# Redesigning a minibinder against a bacterial APCDD1 domain-containing protein

Target sequence: MTTIAEIKQFIQGGEWTSLSTELRPFEDRLGTGKIQPFYVKRIFKYLPNDQFEGTIISSADPFGQMPLVQFTFKGHTVWGKEHQIAKGAFEIDYILDEAFEVTPLHPMFTDQLNQAPIKGLNKWEVNKMQDIKRKEFPLFGIKEGETVGDYDLIYIHNNMLFMGSKHVDGRGFDKPENRPTNLQVPLERK

Starting binder: FDDLIELMMYYVIKYMFKSENNNGEDDEKKSAEFFELIQQLFEVRREGKNPEEYKELERKIMELVQ

A model of the two together, with the target as the first chain:
């Protein structure tokens, strides 16, 4: 696929899902020798009129049987230029202007969310969603009134959808100048 | 998004398991300090202009979760 229009048409329909739960061993930056892994499942839908829905479920176990929290993102995409080096990869921004939903799924994670009152949010309860769109949310460094965005890449190859890989220096994808330059493991259409 | 969630989950999980020492660090002040440091860490990360401040915030957070 070589054009944005072709990619947009191709990615619509069904769900783009992690091949399996994805192991996330966070870097041992302080050299403690102890790494506590967690696991994620990513699910993305691309809808007409440049709309999208994304879901990430974090689990304590490799089989997703002890889920801790679910995040659901809803909004629109903004498409940019083809990648300078990787032909067929395009700049894509995800703008969470419709929803940023957080659902604690485990009592321990719920208790952590309740450690500090958050302006404009209710007390957290297990399995009870709250939308944090444009609300202060300290655990992500989100300020009141802010619309969250992600500046990313998208690449389609062999019916697989690749998103950008995290930076080795820890920079996030929340500014255009911090857009990833590498791709991570793909999603598969389900 | 998964890089943002990855970072948050890492520190929250470590903080959760530290408090298994029951009554040892149940100080509401330490919980508030943890959330303030996490908020600052993400803010400095987003600005991307002060890598030394980012590293220092990481050290402070790790001291609380160790």
């Amino acid at each position: 696929m070589t054009t944005i229009a072709e990619i947009k048409q191709f990615i619509q329909g069904g769900e783009w899902t992690s091949l399996s739960t994805e192991l996330r061993p966070f870097e041992d930056r302080l050299g403690t020798g102890k790494i506590q892994p967690f696991y994620v499942k990513r699910i993305f839908k691309y809808l007409p009129n440049d709309q999208f829905e994304g879901t990430i479920i974090s689990s304590a176990d490799p089989f997703g049987q002890m889920p801790l929290v679910q995040f659901t993102f809803k909004g629109h995409t903004v498409w940019g230029k083809e990648h300078q080096i990787a032909k067929g990869a395009f700049e894509i921004d995800y703008i969470l202007d419709e929803a940023f939903e957080v659902t604690p799924l485990h009592p321990m994670f719920t208790d952590q969310l309740n450690q500090a009152p958050i302006k404009g949010l209710n007390k957290w309860e297990v399995n009870k969603m709250q939308d944090i769109k444009r609300k202060e949310f300290p655990l992500f460094g989100i300020k009141e009134g802010e619309t969250v965005g992600d500046y990313d890449l998208i690449y389609i190859h062999n019916n697989m959808l690749f998103m950008g890989s995290k930076h080795v220096d820890g920079r996030g994808f929340d500014k255009p100048e911090n857009r990833p330059t590498n791709l991570q493991v793909p999603l598969e259409r389900k | 998004f998964d890089d943002l969630i990855e970072l948050m989950m890492y520190y929250v999980i470590k903080y959760m398991f530290k408090s298994e020492n029951n009554n040892g660090e149940d100080d509401e002040k330490k919980s508030a300090e943890f959330f303030e440091l996490i908020q600052q860490l993400f803010e400095v990360r987003r600005e991307g202009k002060n890598p030394e401040e980012y590293k220092e915030l990481e050290r402070k957070i790790m001291e609380l979760v160790q």

The site on this bacterial APCDD1 domain-containing protein combines a hydrophobic patch, including Phe38, Phe71, Phe109, Leu139 and Phe140, with polar and charged loops. The 66-residue binder lay across it mainly through its first two helices. All structures and binding effects here are computed, and only experiments could confirm them.

## Phe1→Tyr/Asp3→Gly

The Phe1→Tyr/Asp3→Gly variant looked like a worse predicted binder than the parent sequence, here the starting design. Binder Phe1 had nestled against target Phe73, Tyr94 and Leu96, while Asp3 sat near the like-charged Asp150. The variant could not be placed reliably, leaving either mutation a possible cause.

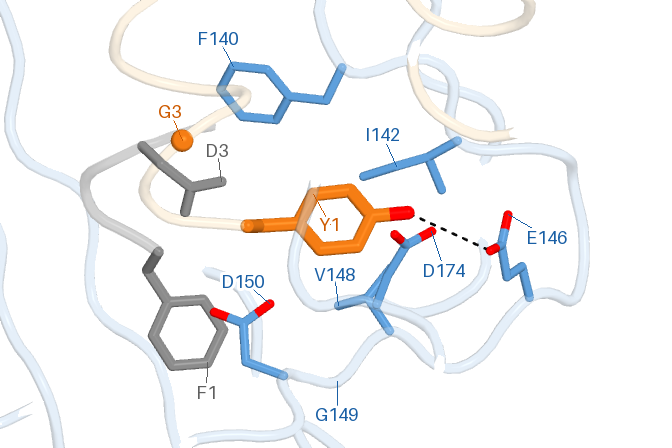
Phe1→Tyr/Asp3→Gly near target Phe140, Val148 and Asp150, with old side chains gray, new ones orange and target residues blue. Only one of the repeated predictions is pictured each time, with dashes for its possible hydrogen bonds; the description keeps to bonds found in a majority of the models.

## Phe1→His/Asp3→Trp

With Phe1→His/Asp3→Trp in place, predicted binding was weaker, and the binder's position was uncertain. Histidine is more polar than phenylalanine, and tryptophan far bulkier than aspartate. Either could have mattered, but removing the negative charge beside target Asp150 was evidently not enough.

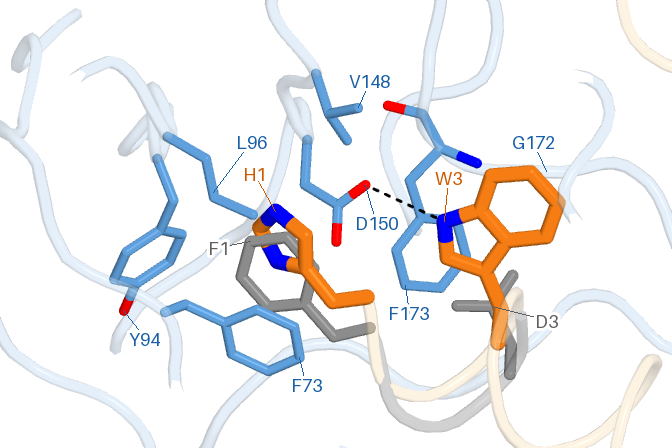
Phe1→His/Asp3→Trp beside target Phe73, Tyr94, Asp150 and Phe173.

## Arg45→Lys

The modelled interface after Arg45→Lys was plausibly less stable. In helix 2, binder Arg45 had hydrogen-bonded to the backbone of target Gly170 and leaned on Arg171. Lysine kept the charge but gave no dependable binding arrangement, suggesting that arginine's reach or shape mattered.

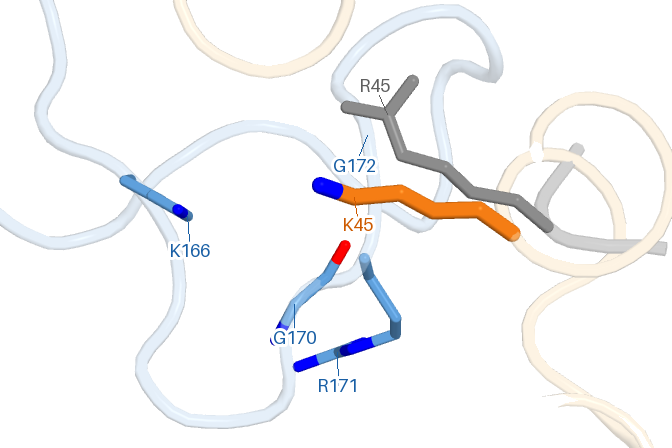
Arg45→Lys beside target Gly170, Arg171 and Gly172.

## Tyr10→Lys/Ile13→Trp

The Tyr10→Lys/Ile13→Trp variant looked neither better nor worse in predicted binding, and was not kept. In helix 1, Lys10 preserved tyrosine's contact with target Phe26. Trp13 retained target Leu68 but exchanged Phe38 for Gln36. Binder Met9 and Val12 lost some hydrophobic contacts, so the extra bulk may simply have rearranged the packing.

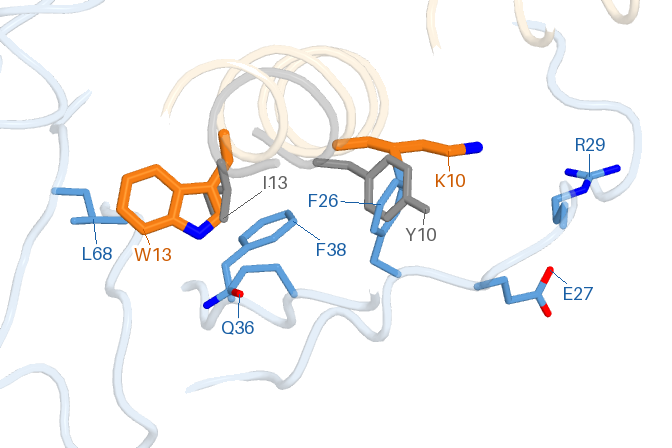
Tyr10→Lys/Ile13→Trp near target Phe26, Gln36, Phe38 and Leu68.

## Arg45→Ile

With Arg45→Ile in place, computed binding was weaker, and no clear bound position emerged. Isoleucine's short side chain cannot hydrogen-bond to the target's Gly170 backbone. Together with the lysine result, this suggested that the loop suits arginine's long, flat-ended side chain.

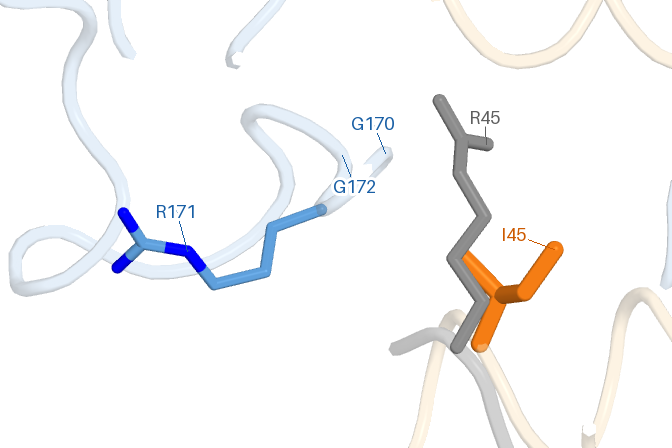
Arg45→Ile beside target Gly170 and Arg171.

## Ile13→Asp/Phe17→Arg

The modelled interface after Ile13→Asp/Phe17→Arg was plausibly as stable as before, and the parent sequence stayed. Asp13 gave up target Phe38 and Leu68 and only grazed Gln36, while Arg17 lost phenylalanine's hold on Gln36. These helix 1 contacts therefore seemed dispensable.

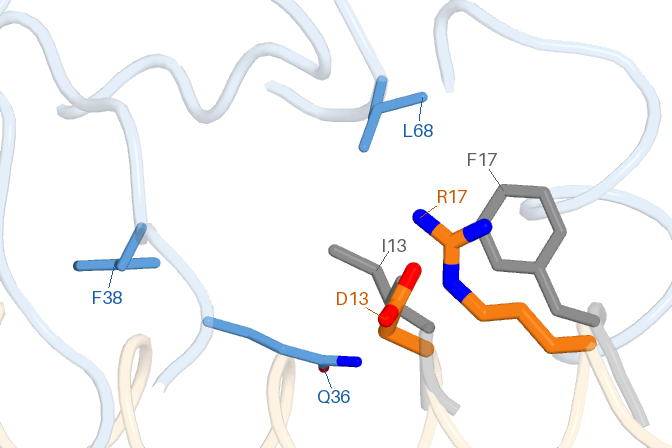
Ile13→Asp/Phe17→Arg near target Gln36, Phe38 and Leu68.

## Ile13→Phe/Arg46→Val

The Ile13→Phe/Arg46→Val variant looked like a worse predicted binder and could not be positioned with confidence. Binder Arg46, in helix 2, had formed salt bridges with target Glu146 and Asp174 and a hydrogen bond to the Gly141 backbone. Valine's side chain can do none of this, making it a suspect, although Phe13 may have contributed.

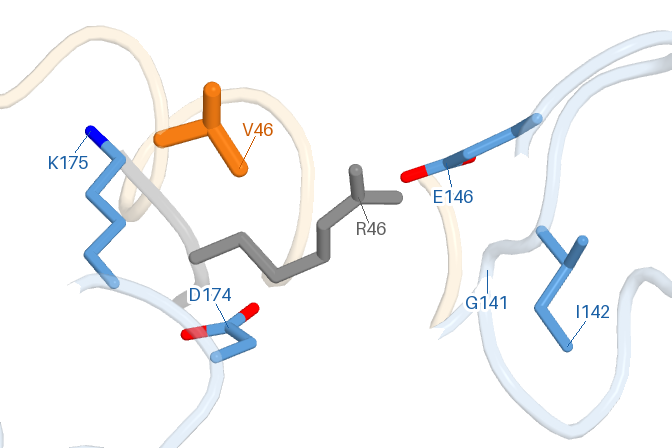
Arg46→Val, laid onto the parent's pose, near target Gly141, Glu146 and Asp174.

## Ile13→Leu/Phe35→Gln

With Ile13→Leu/Phe35→Gln in place, predicted binding was stronger, and this became the parent sequence. Leu13 kept target Phe38 but lost Leu68. Gln35, in helix 2, kept Leu139 but lost Gln115 and Ala116. Elsewhere, binder Phe1 gained target Val148 and Gly149, and Ser31 settled against Gln115. The binder may have seated better overall, but neither mutation can be credited alone.

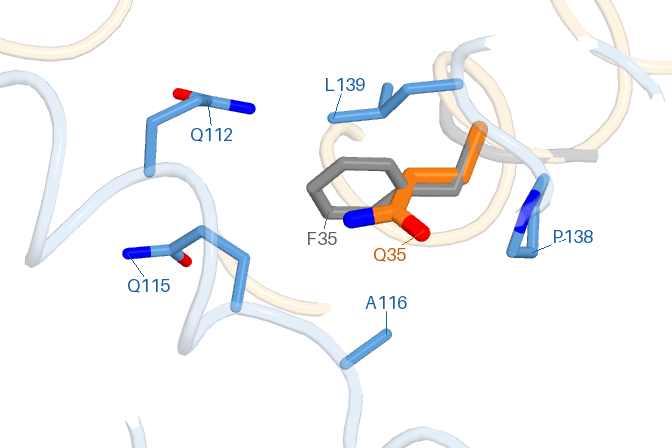
Phe35→Gln near target Gln115, Ala116 and Leu139.

## Met16→Lys

The modelled interface after Met16→Lys was plausibly less stable, with no trustworthy placement. Binder Met16, in helix 1, had rested against target Met108, Phe109 and Gln112. Lysine is similarly flexible, but its charge probably suited this largely nonpolar spot poorly.

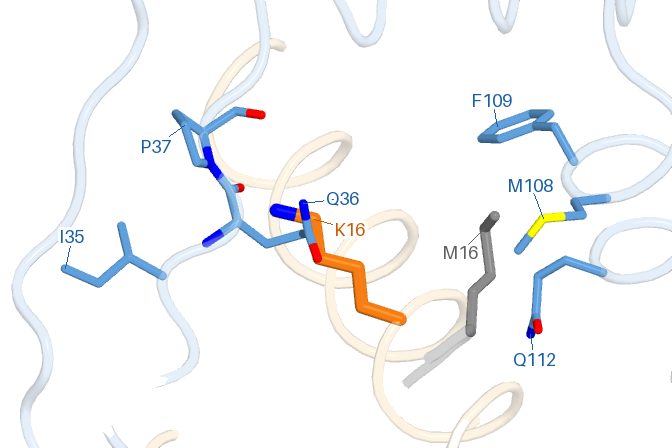
Met16→Lys, laid onto the parent's pose, near target Met108, Phe109 and Gln112.

## Arg46→Met

The Arg46→Met variant looked like a far worse predicted binder, and its position on the target was unresolved. Methionine offers length but cannot replace arginine's salt bridges to target Glu146 and Asp174, or its hydrogen bonds to the Phe140 and Gly141 backbone. This isolated mutation pointed to Arg46 as a polar anchor.

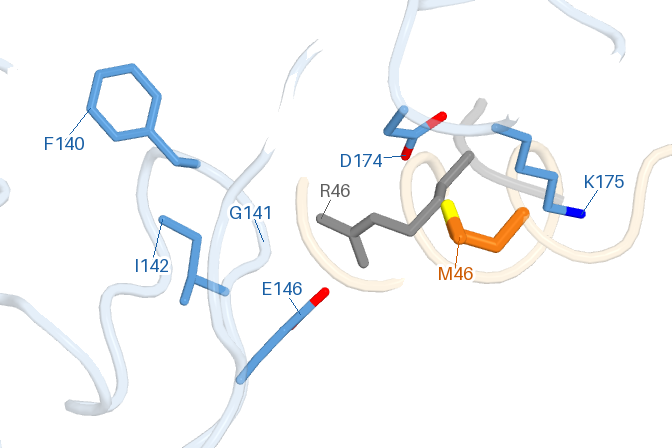
Arg46→Met, laid onto the parent's pose, near target Gly141, Glu146 and Asp174.

## Glu6→Gln

With Glu6→Gln in place, computed binding was about the same, so the parent sequence kept its glutamate. In helix 1, Gln6 still lay against target Arg24, Phe38 and Lys166, but the salt bridges to Arg24 and Lys166 disappeared. Fit appeared to matter more than charge here.

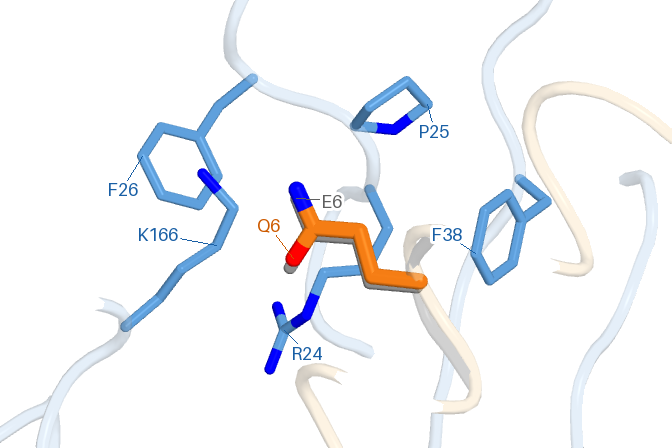
Glu6→Gln beside target Arg24, Phe38 and Lys166.

## Glu20→Gln

The modelled interface after Glu20→Gln was plausibly more stable, and the mutation was carried forward. Late in helix 1, Glu20 had only brushed target Met108, whereas Gln20 rested against it. A neutral amide is probably easier than a carboxylate to bring beside a nonpolar side chain.

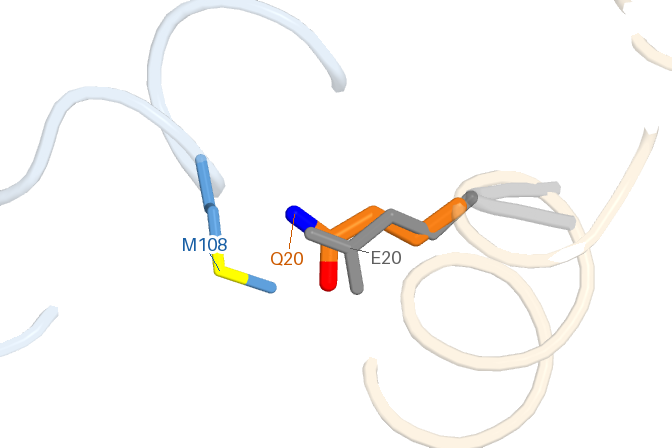
Glu20→Gln beside target Met108.

## Ser19→Arg/Glu43→Arg

The Ser19→Arg/Glu43→Arg variant looked like a far better predicted binder and became the parent sequence. Ser19, in helix 1, had made no lasting target contact. Arg19 formed a salt bridge with target Asp111, hydrogen-bonded to Gln112 and lay against Gln115. In helix 2, Arg43 lost glutamate's salt bridge to target Lys143 and only skimmed the surface. The contacts suggest Arg19 as the source of the gain, though it was never tested alone.

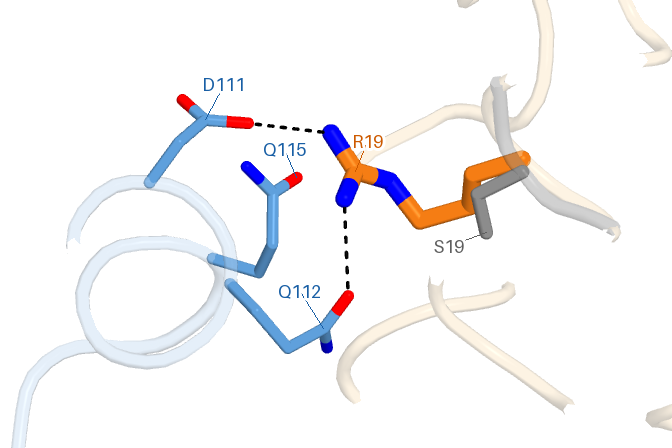
Ser19→Arg beside target Asp111, Gln112 and Gln115.

## Met16→Arg

With Met16→Arg in place, predicted binding was much weaker, and the binder had no well-defined position. Methionine had been touching target Met108 and Gln112. As with lysine, a positive charge probably could not be accommodated in that space.

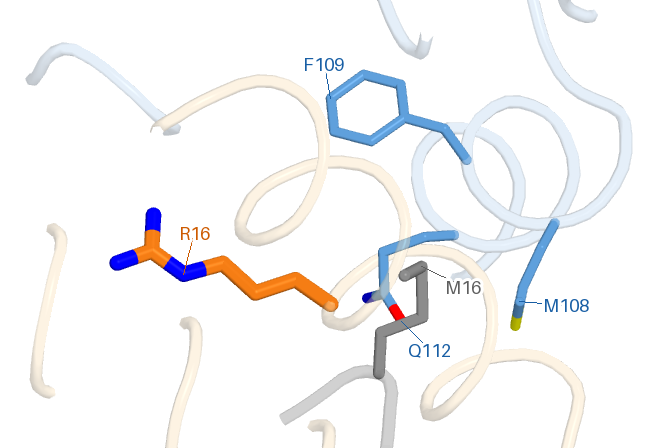
Met16→Arg, laid onto the parent's pose, near target Met108, Phe109 and Gln112.

## Phe42→Gln

The modelled interface after Phe42→Gln was plausibly more stable, and the mutation joined the parent sequence. In helix 2, Phe42 had leaned on target Leu139 and Phe140. Glutamine kept Phe140 and added a hydrogen bond to the Leu139 backbone, which a phenyl ring cannot offer. That may explain the gain, although neighbors shifted too. Binder Arg45 traded its hydrogen bond to target Gly170 for a backbone one to Gly172 and new contacts along that loop, while Arg46 lost its bonds to Phe140 and Lys175.

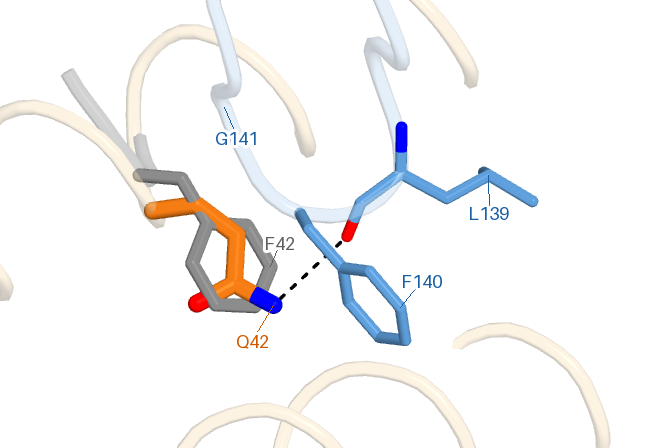
Phe42→Gln beside target Leu139, Phe140 and Gly141.

## Met16→Phe

The Met16→Phe variant looked like a worse predicted binder and was dropped. Phe16 kept target Met108 but lost Gln112. Binder Tyr15 and Arg19 also lost their interactions with Gln112, though Val12 gained one. Hydrophobicity alone seemed insufficient, perhaps because a rigid ring disturbed neighbors that flexible methionine accommodated.

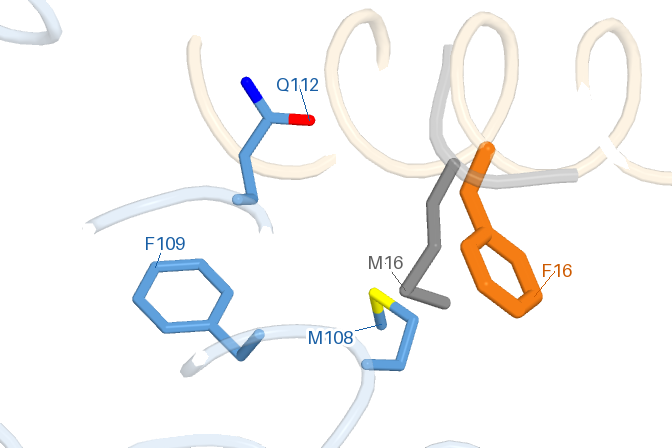
Met16→Phe beside target Met108, Phe109 and Gln112.

## The final design

The best design carried Ile13→Leu/Ser19→Arg/Glu20→Gln/Phe35→Gln/Phe42→Gln/Glu43→Arg. It was predicted to bind far better than the starting binder, with a confidently modelled interface.

Final binder: FDDLIELMMYYVLKYMFKRQNNNGEDDEKKSAEFQELIQQLQRVRREGKNPEEYKELERKIMELVQ

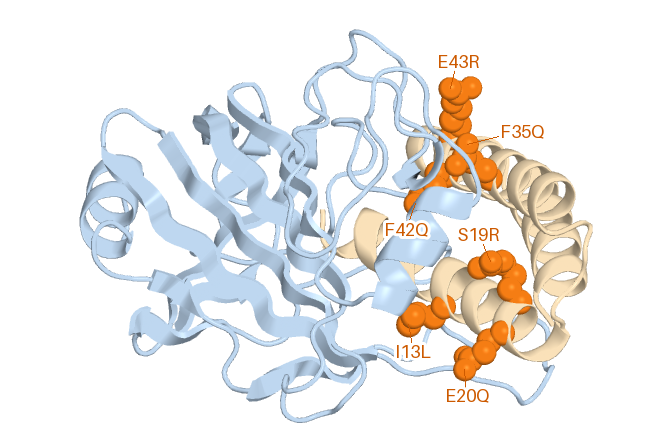
The final complex, with the target pale blue, the binder pale orange and side chains that differ from the start as orange spheres.

## What this target wants

The predictions favor a hydrophobic helix 1 flanked by polar contacts. Binder Leu4, Ile5, Met8, Met9 and Val12 covered the target's aromatic patch, though none was mutated. Phe1 sat against target Phe73, Tyr94 and Leu96 and seems worth keeping, although it was only changed alongside Asp3. Position 16 favored slender, uncharged methionine.

Around that core, the predictions favor arginine at binder position 46 for target Glu146 and Asp174, at 45 for the Gly170 loop, and probably at 19 for Asp111 and Gln112. Glutamine suited position 42, where it reached the Leu139 backbone, and position 20, although its Met108 contact did not persist in the final model. Positions 6, 10, 13 and 17 appeared more forgiving.

The changes to avoid, on these predictions, are a positive charge or a phenyl ring at 16, a nonpolar side chain at 46, and replacing Arg45, even with lysine.